The target was the Clp protease N-terminal domain-containing protein from Arthrobacter.

Target sequence: MFDRFTHGAKRVVVLAQEEARMLDHNYIGTEHLLLAVLHEGTGTGARTLGNHGVTIEGARAAIVEMIGRGIIPPSGHIPFTPRARKALDQALKESLVLESNSITEDHILLGVLRGSGIGVAVQILQKLGAVKDTMLGEIEGHLTSAGPTEEDAGTPVAEALTAFQRALGADLDVPYSELKNAMTEALRAAQLAAVGLTRAA

Starting minibinder sequence: MSEEEEMMRKFRKVMKAFFNFYKTVYEEAPPEAREKVNKGFRKMFKLLMKYFKKKARELKSKDLMKLIKEAEEEFKEFEKELER

Structure prediction before any mutation:
């Protein structure tokens, strides 16, 4: 599943587990994904968070104030919460809507901000005075104007997807929404089964 | 330069990229997901064929229609090769 993630996005997933472990939490929530994006520090999302006054130190302090630390250090693998899994699934949808050739750390942040329900990450941002919809607009605006980076070259699937989208071009009068839905279904099937995340959801 | 020749060139580009995309996703997918992967790509292929057949009829292009039918046969062979 993560083969479509850039190196930055993969680091965010790894860092989210480490942030949960550092807080002695036995789950990875949207709050840990938020910390991981800030820790990774790359991309438009992390910069936008900083411009809105969200620092990793401030976010971590707000998490501890709001939900506390765990008491017993977690052992082994730390699972994602259902909401955090939905945020990662939403990151795939964000990448497809933005016609990206890969899933980046910015798409993960968009997934956290746009995911169903109000998660702890959004509550933390509200506590810190950040306006979700403004940040969403800024991040999306930057991503629609940005070209691919070397890290965005990504995986074989991302490269093949990009080549297919380029071949379709902007001037084809294909029923894009139906084609996009079918493409999303195929990619989700391959991605979700490979990681096992959706068996719990 | 003709509209027909441009559409045939476009069709060939789209098919080449489509088959490469299909193969890549299929090979990256775990075996248990491959049936669902195939279902999604069959749906995409049907949508593409519907679009290009419409264009072939609008252009009254027998040559483009021939390419489309060749691609439909190639798709059947391609799925057999994936299942080997």
């Amino acid at each position: 599943m993560f083969d479509r993630f850039t190196h930055g996005a993969k680091r965010v997933v790894v860092l989210a587990q480490e942030e949960a472990r550092m807080l002695d939490h036995n789950y990875i929530g949207t709050e840990h994904l938020l910390l991981a994006v800030l820790h990774e520090g790359t991309g438009t999302g992390a910069r936008t968070l900083g411009n809105h006054g969200v620092t990793i130190e401030g976010a971590r302090a707000a998490i501890v104030e709001m939900i506390g630390r765990g008491i017993i250090p977690p052992s082994g693998h730390i699972p994602f919460t259902p909401r955090a899994r939905k945020a990662l699934d939403q990151a795939l949808k964000e990448s497809l809507v933005l016609e990206s050739n890969s899933i980046t750390e910015d798409h993960i942040l968009l997934g956290v901000l746009r995911g169903s329900g109000i998660g702890v990450a959004v509550q933390i941002l509200q506590k810190l005075g950040a306006v979700k919809d403004t940040m969403l607009g800024e991040i999306e605006g930057h991503l629609t104007s940005a070209g691919p980076t070397e890290e965005d070259a990504g995986t074989p699937v991302a490269e093949a997807l990009t080549a297919f989208q380029r071949a379709l071009g902007a001037d084809l009068d294909v029923p894009y929404s139906e084609l996009k839905n079918a493409m999303t279904e195929a990619l989700r099937a391959a991605q979700l089964a490979a990681v096992g995340l959706t068996r719990a959801a | 330069m003709s509209e027909e020749e441009e559409m045939m060139r476009k069709f060939r580009k789209v098919m080449k990229a489509f088959f490469n995309f299909y193969k890549t996703v299929y090979e990256e997918a775990p075996p248990e997901a491959r049936e669902k992967v195939n279902k999604g790509f069959r749906k995409m292929f049907k949508l593409l064929m519907k679009y290009f057949k419409k264009k072939a009829r609008e252009l009254k292009s027998k040559d483009l229609m021939k390419l489309i039918k060749e691609a439909e046969e190639e798709f059947k062979e391609f799925e057999k090769e994936l299942e080997r």

All structures and binding outcomes here are computed predictions, with no experiments behind them.

## Candidate 1: Ala33Lys, Lys43Ile, Met44Asn

These replacements fell on the binder's second helix. Ala33 grazed the target's Ala189 and Ala190, Lys43 rested on its Ala182, and Met44 lay against its Leu179, Ala182 and Met183.

Taking on all three brought a predicted loss of binding, so the starting design remained the baseline. No reliable bound arrangement emerged. Putting polar asparagine against a hydrophobic patch was a plausible cause, though it was not tested alone.

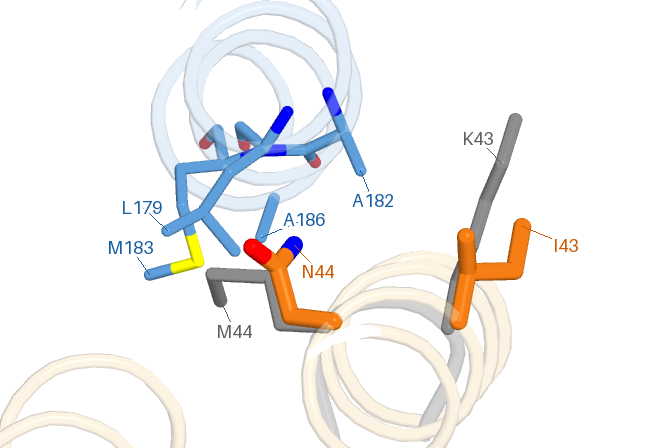
Met44Asn and Lys43Ile, with old side chains in gray and new ones in orange, beside the target's Leu179, Ala182, Met183 and Ala186 in blue. Each close-up shows one of several predicted models, with close polar atoms joined by dashes; the text counts only contacts that most of the models share.

## Candidate 2: Leu47Ile

Farther along the second helix, Leu47 leaned on the target's Glu178 and Leu179.

The change to isoleucine increased the binder's predicted affinity and became the new baseline. Ile47 kept both partners and added the target's Pro175, while the binder's Met44 reached target Phe164. Isoleucine is the same size as leucine but branches closer to the backbone, a shape that probably suited this spot better.

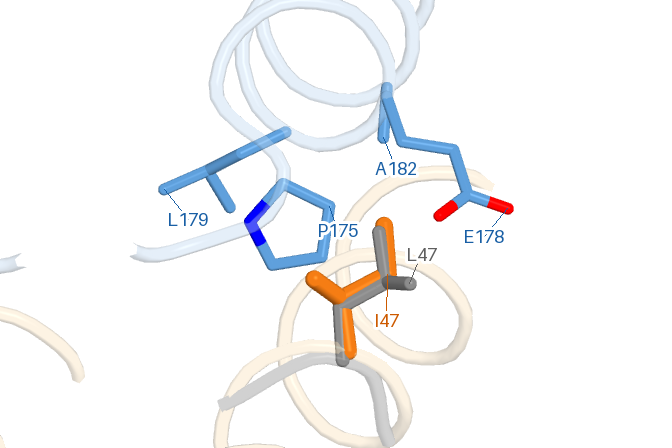
Leu47Ile beside the target's Pro175, Glu178, Leu179 and Ala182.

## Candidate 3: Phe18Arg, Leu48Ser, Lys55Ser

The binder's Phe18, on the first helix, and Leu48, on the second, both met the target's Phe164. Leu48 also touched target Leu179, and Lys55 formed a salt bridge with target Asp173.

This trio made for a far worse binder in the prediction, with no dependable placement on the target. Trading hydrophobic side chains for charged or small polar ones likely undermined the packing, and serine could not supply lysine's charge.

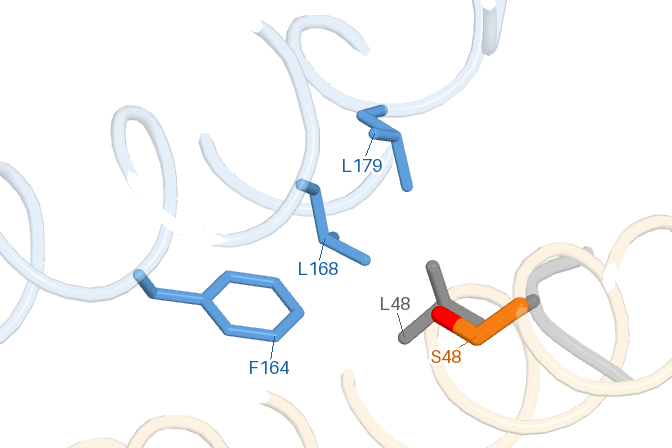
Leu48Ser with the target's Phe164, Leu168 and Leu179.

## Candidate 4: Phe21Trp

Phe21, on the binder's first helix, nestled among the target's Ala160, Leu161, Phe164, Met183 and Leu187.

Once tryptophan was introduced, predicted binding became weaker. The larger ring touched the same residues. Elsewhere, the binder's Tyr51 gained target Pro175, and its Met44 lost target Phe164. The contacts gave no clear explanation, but the pocket may have fitted phenylalanine too closely to welcome extra bulk.

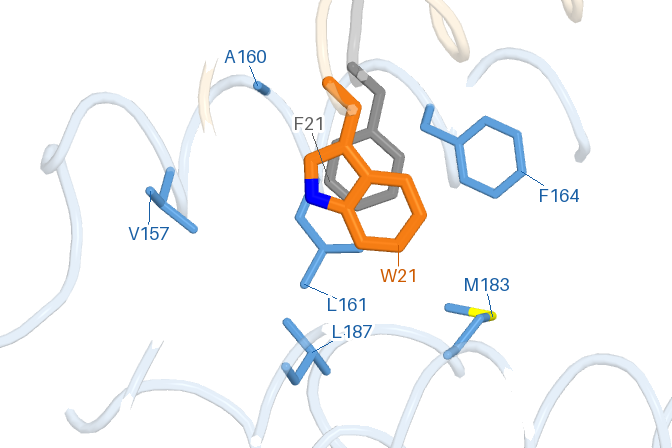
Phe21Trp among the target's Val157, Ala160, Leu161, Phe164, Met183 and Leu187.

## Candidate 5: Gly40Glu, Met49Ile, Lys54Arg

On the second helix, Gly40 only brushed the target's Ala182 and Ala186. Neither Met49 nor Lys54 made lasting contact across the interface.

Set against the baseline, this candidate was predicted to outperform it, and all three replacements were carried forward. Glu40 settled against the target's Glu185 and Ala186, Arg54 grazed its Asp173, and Ile49 stayed clear. The binder's Pro30 gained target Ala190, although its Lys43 lost a salt bridge to target Glu185 and its Met44 left target Phe164. Filling the space beside glycine may have helped, but the credit could not be divided.

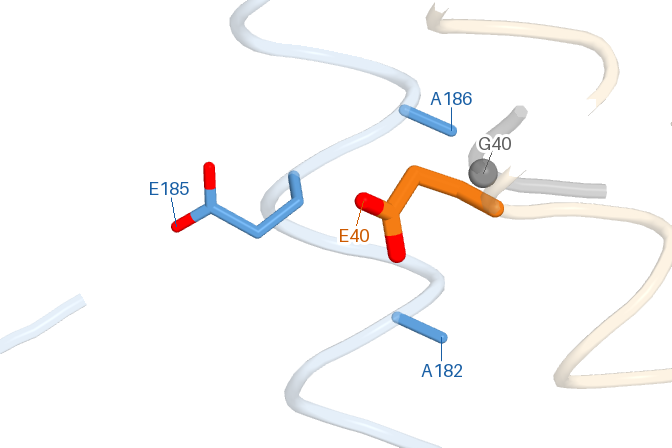
Gly40Glu facing the target's Ala182, Glu185 and Ala186.

## Candidate 6: Val14Leu, Glu28Asn, Ala33Gln

On the first helix, Val14 touched the target's Ala167 and Leu168, and Glu28 its Val157. On the second, Ala33 skimmed target Ala189.

Adopting these replacements left predicted binding about the same, and the baseline stood. Leu14 additionally reached target Phe164, Asn28 kept Val157, and Gln33 sat more firmly on Ala189. The binder's Pro30 and Met44 also picked up contacts, so touching more of the target did not guarantee an advantage.

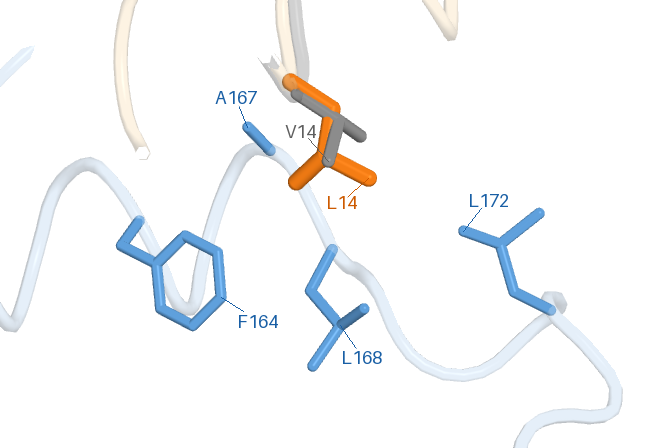
Val14Leu near the target's Phe164, Ala167, Leu168 and Leu172, with the old binder overlaid on the new pose.

## Candidate 7: Phe18Leu

The binder's Phe18 rested against another aromatic residue, the target's Phe164.

The change to leucine hardly altered predicted affinity and was not kept. Leu18 still met Phe164, and the binder's Phe52 gained a contact with target Leu172. An aliphatic side chain apparently served about as well as a ring here.

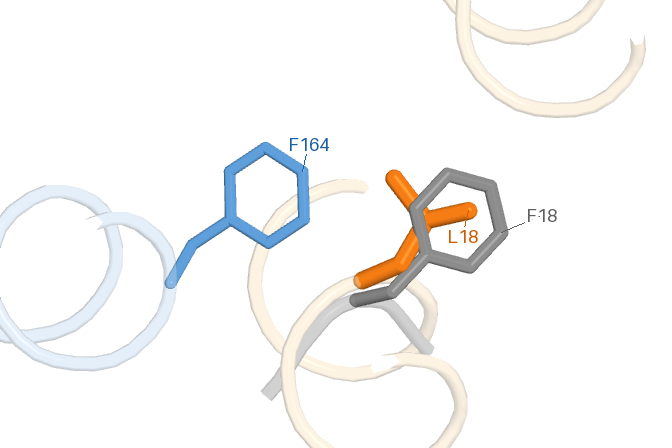
Phe18Leu next to the target's Phe164.

## Candidate 8: Ala33Gln

Ala33, near the start of the binder's second helix, made only glancing contact with the target's Ala189.

Glutamine made for an essentially unchanged binder in the prediction, so alanine stayed. The longer side chain packed more fully on Ala189, but covering such a small residue near the interface's edge probably offered little.

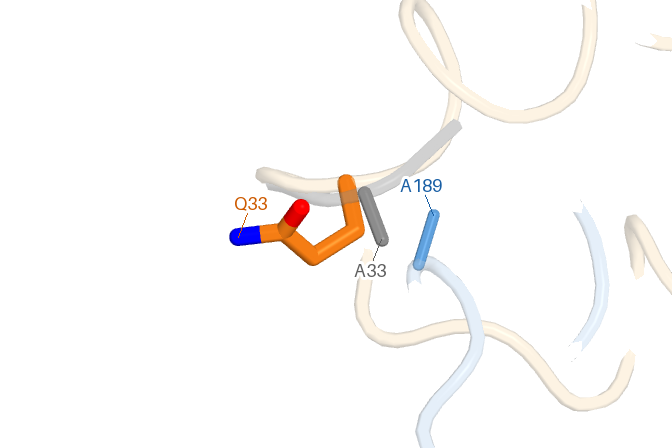
Ala33Gln next to the target's Ala189.

## Candidate 9: Glu40Leu, Ile47Gly, Leu48Ile

Along the second helix, Glu40 touched the target's Glu185 and Ala186, Ile47 its Pro175 and Glu178, and Leu48 its Phe164.

Once these replacements were in, the design became a far weaker predicted binder and could not be positioned with confidence. Glycine removes side-chain packing and tends to destabilize helices, making it a natural suspect, though either of the other replacements could have contributed.

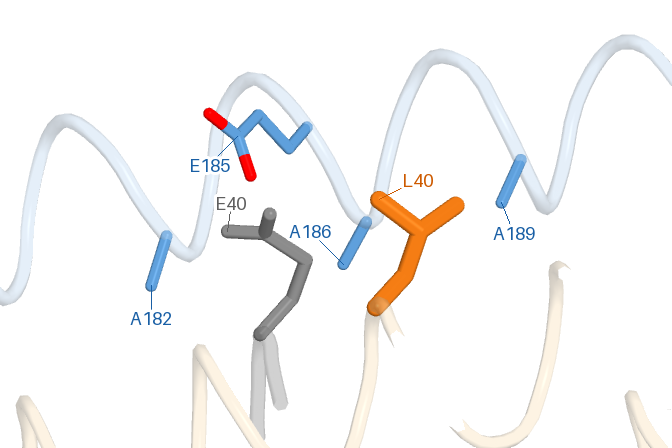
Glu40Leu with the target's Ala182, Glu185, Ala186 and Ala189.

## Candidate 10: Phe18Trp, Met44Leu, Ile47Val

In the baseline, Phe18 met the target's Phe164, Met44 spanned its Leu179, Ala182 and Met183, and Ile47 met its Pro175 and Glu178.

This set was predicted to fall far short of the baseline. Trp18 kept target Phe164 and Leu44 gained it, but the shorter Val47 lost Pro175. The binder's loop residues Ala29 and Pro30 let go of target Ala190, while its Tyr51 and Arg54 gained hydrogen bonds to the backbone of target Asp173. Although every replacement was hydrophobic, their combined shapes may have disturbed the fit.

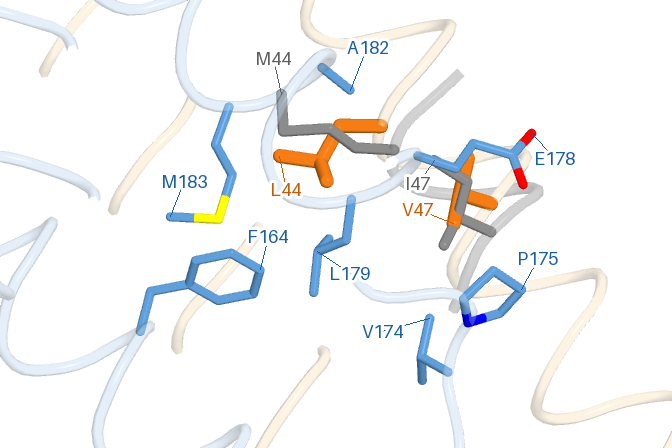
Met44Leu and Ile47Val with target residues including Phe164, Pro175, Glu178, Leu179 and Met183.

## Candidate 11: Glu28Asn, Ala33Gln, Lys66Arg

Glu28 lay against the target's Val157, and Ala33 brushed its Ala189. Lys66, on the binder's third helix, had no steady target partner.

Taking on the three produced no appreciable change in predicted binding, and none was kept. Asn28 held target Val157, Gln33 leaned on Ala189, and Arg66 remained out of contact. The result suggested that position 28 did not depend on a negative charge.

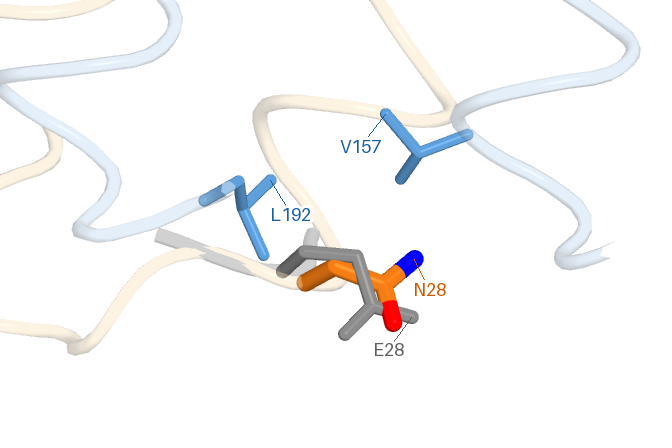
Glu28Asn with the target's Val157 and Leu192.

## Candidate 12: Lys36Phe, Val37Met, Ile47Phe

On the second helix, Lys36 rested on the target's Ala189, Val37 skimmed its Ala186, Ala189 and Ala190, and Ile47 touched its Pro175 and Glu178.

Together the changes sharply decreased predicted affinity. Phe36 added target Glu185, Met37 made only faint contacts, and Phe47 exchanged target Pro175 for Leu179. The bulkier side chains may have kept the helix from seating well.

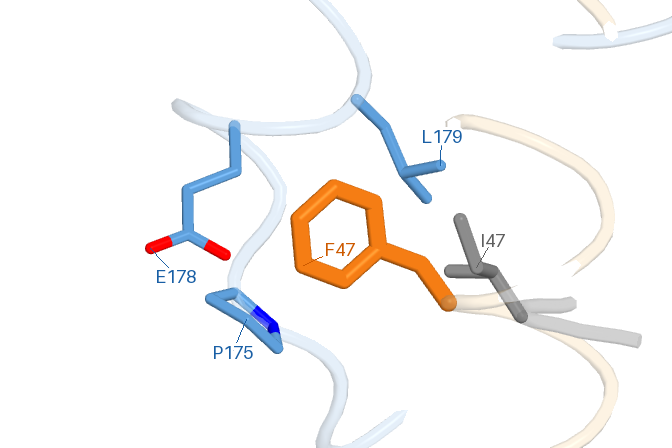
Ile47Phe beside the target's Pro175, Glu178 and Leu179.

## Candidate 13: Phe18Leu, Phe21Tyr, Lys43Glu

Phe18 touched the target's Phe164, Phe21 filled the hydrophobic pocket extending to its Leu187, and Lys43 grazed its Ala182.

The combination made for a worse predicted binder. Leu18 kept its partner and Glu43 packed against target Ala182, but Tyr21 lost Leu187. Since Phe18Leu had been neutral alone, suspicion fell on tyrosine's hydroxyl in a nonpolar pocket, or on the new negative charge near the target's Glu185.

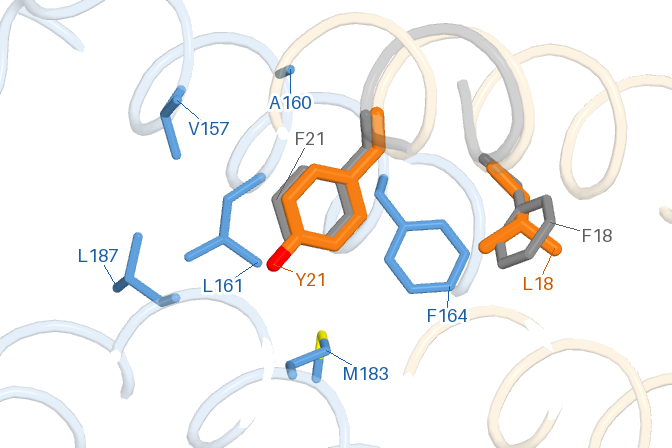
Phe21Tyr and Phe18Leu among the target's Val157, Ala160, Leu161, Phe164, Met183 and Leu187.

## Candidate 14: Glu40Ile

The binder's Glu40 lay across the target's Glu185 and Ala186.

With isoleucine in its place, the design became a weaker predicted binder. Ile40 kept both partners and added target Ala182, so the contacts did not explain the decline. This site may suit a flexible side chain with a polar tip better than a branched hydrophobic one.

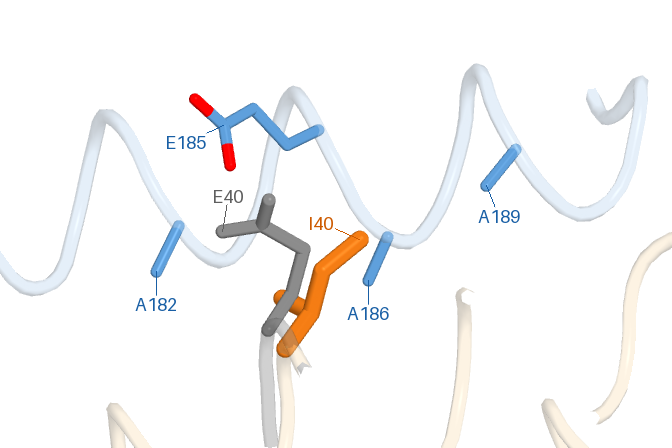
Glu40Ile facing the target's Ala182, Glu185, Ala186 and Ala189.

## Candidate 15: Thr24His, Pro30Ile, Arg54Met

Thr24, on the first helix, sat against the target's Pro156, Val157 and Ala160. Pro30, in the following loop, touched target Ala190, and Arg54 brushed target Asp173.

This set underperformed the baseline in predicted binding, and the binder shifted on the target. His24 kept the same partners, Ile30 only grazed target Gln191, and Met54 had no lasting contact. Either histidine's bulk or the loss of proline's rigidity could have prompted the move.

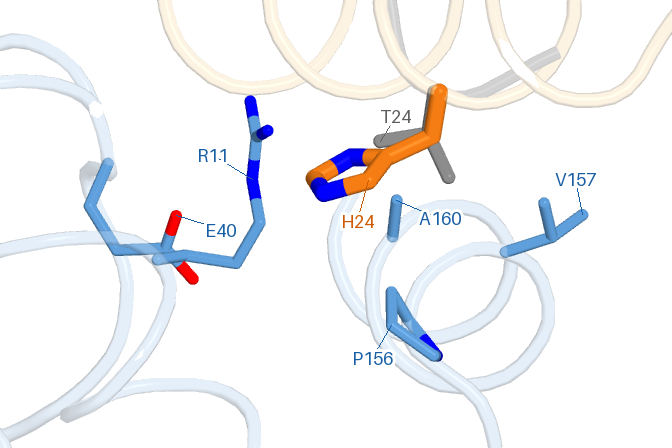
Thr24His with the target's Arg11, Glu40, Pro156, Val157 and Ala160, the old binder overlaid on the new pose.

## Candidate 16: Lys10Tyr, Lys36Leu, Phe41Tyr

Lys10, on the first helix, formed a salt bridge with the target's Asp171. On the second, Lys36 and Phe41 touched target Ala189 and Ala186, respectively.

Adopting these replacements resulted in a large predicted loss of binding. Tyr10 traded the salt bridge for packing on target Leu168 and Val174 and a hydrogen bond to Leu168's backbone. Leu36 and Tyr41 kept their partners, while the binder's Pro30 lost target Ala190 and its Tyr51 swapped target Leu172 for Pro175. The missing charge or the added hydroxyl at position 41 may have been costly.

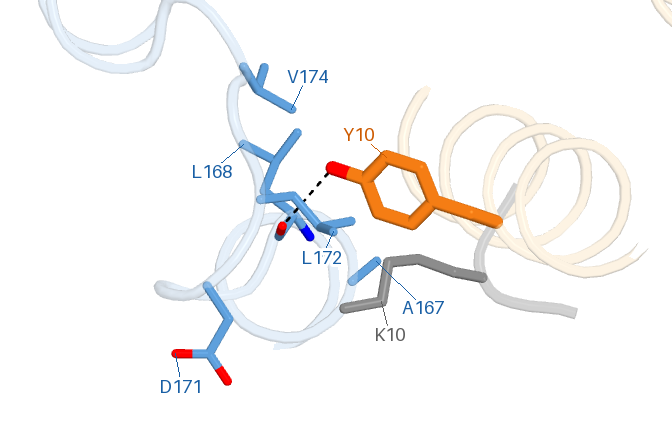
Lys10Tyr near the target's Ala167, Leu168, Asp171, Leu172 and Val174.

## Candidate 17: Phe21Leu, Glu28Asp, Glu40Arg

Phe21 reached across its pocket to the target's Met183 and Leu187. The binder's Glu28 touched target Val157, and its Glu40 met target Glu185 and Ala186.

These changes greatly decreased predicted affinity. Leu21 retained target Ala160, Leu161 and Phe164 but fell short of Met183 and Leu187. Asp28 scarcely reached Val157, while Arg40 kept glutamate's partners. An underfilled pocket was a likely contributor, though its effect was not isolated.

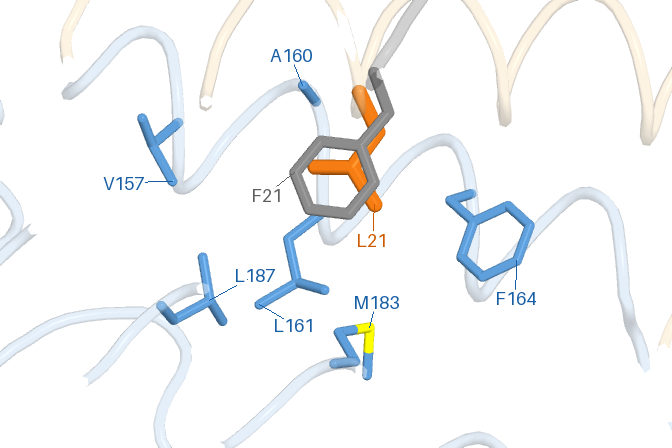
Phe21Leu among the target's Val157, Ala160, Leu161, Phe164, Met183 and Leu187.

## Candidate 18: Lys13Glu, Val14Leu, Phe18Leu

On the first helix, Lys13 touched the target's Ala167, Val14 its Ala167 and Leu168, and Phe18 its Phe164.

This trio made for a better predicted binder and became the baseline. Glu13 only brushed target Ala167, Leu14 joined Leu18 on Phe164, and the binder's Ala33 settled onto target Ala189. Each leucine had appeared in a neutral candidate, so the gain may have come from pairing them, from the charge reversal at position 13, or from both.

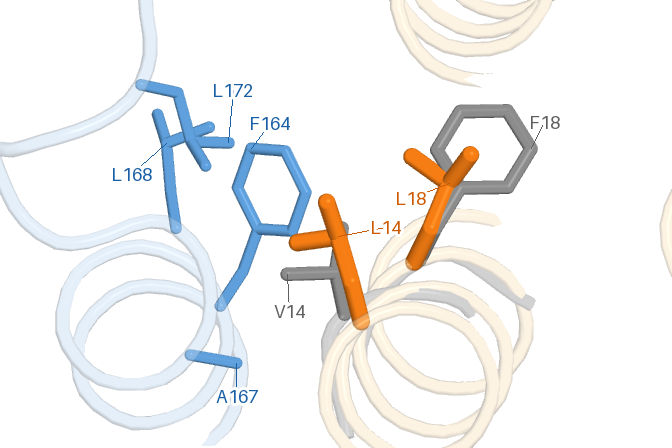
Val14Leu and Phe18Leu with the target's Phe164, Ala167, Leu168 and Leu172.

## What the predictions favored

Candidate 18 was the best design overall, with a confidently modelled interface and far better predicted binding than the start. It carried Lys13Glu, Val14Leu, Phe18Leu, Gly40Glu, Leu47Ile, Met49Ile and Lys54Arg.

Final sequence: MSEEEEMMRKFRELMKALFNFYKTVYEEAPPEAREKVNKEFRKMFKILIKYFKRKARELKSKDLMKLIKEAEEEFKEFEKELER

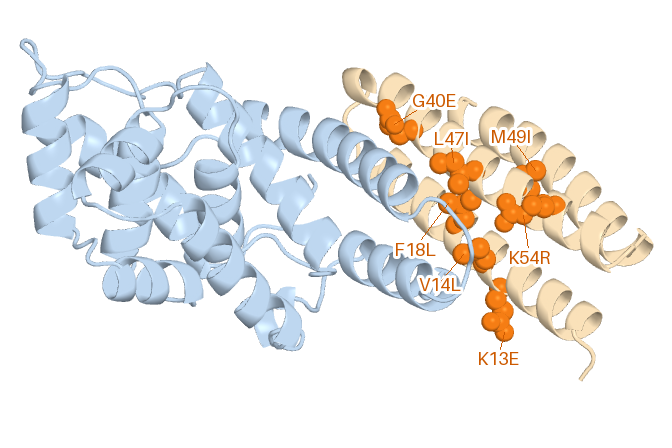
The final complex, with the target in pale blue, the binder in pale orange and side chains that differ from the start as orange spheres.

The predictions favored a hydrophobic face built from the binder's first two helices. Leu14, Ala17, Leu18, Phe21 and Leu48 surrounded the target's Phe164, while Met44 covered its Leu179, Ala182 and Met183. Single replacements gave the clearest preferences: phenylalanine over tryptophan at binder position 21, isoleucine over leucine at 47, and glutamate over isoleucine at 40.

Beside this core, the binder's Lys10 hydrogen-bonded to the backbone of target Ala167 and Leu168, its Tyr51 lay along the target loop from Leu172 to Val174, and its Arg54 formed a salt bridge with target Asp173. There was some freedom elsewhere in the binder, with room for phenylalanine or leucine at 18, glutamate or asparagine at 28, and alanine or glutamine at 33.

The warnings were less certain, since most came from combined replacements. The predictions disfavored candidates that put polar or charged residues at binder positions 18, 44 or 48, shrank or enlarged Ile47, gave up Lys10 or Pro30, or replaced Phe21 with something larger, smaller or more polar.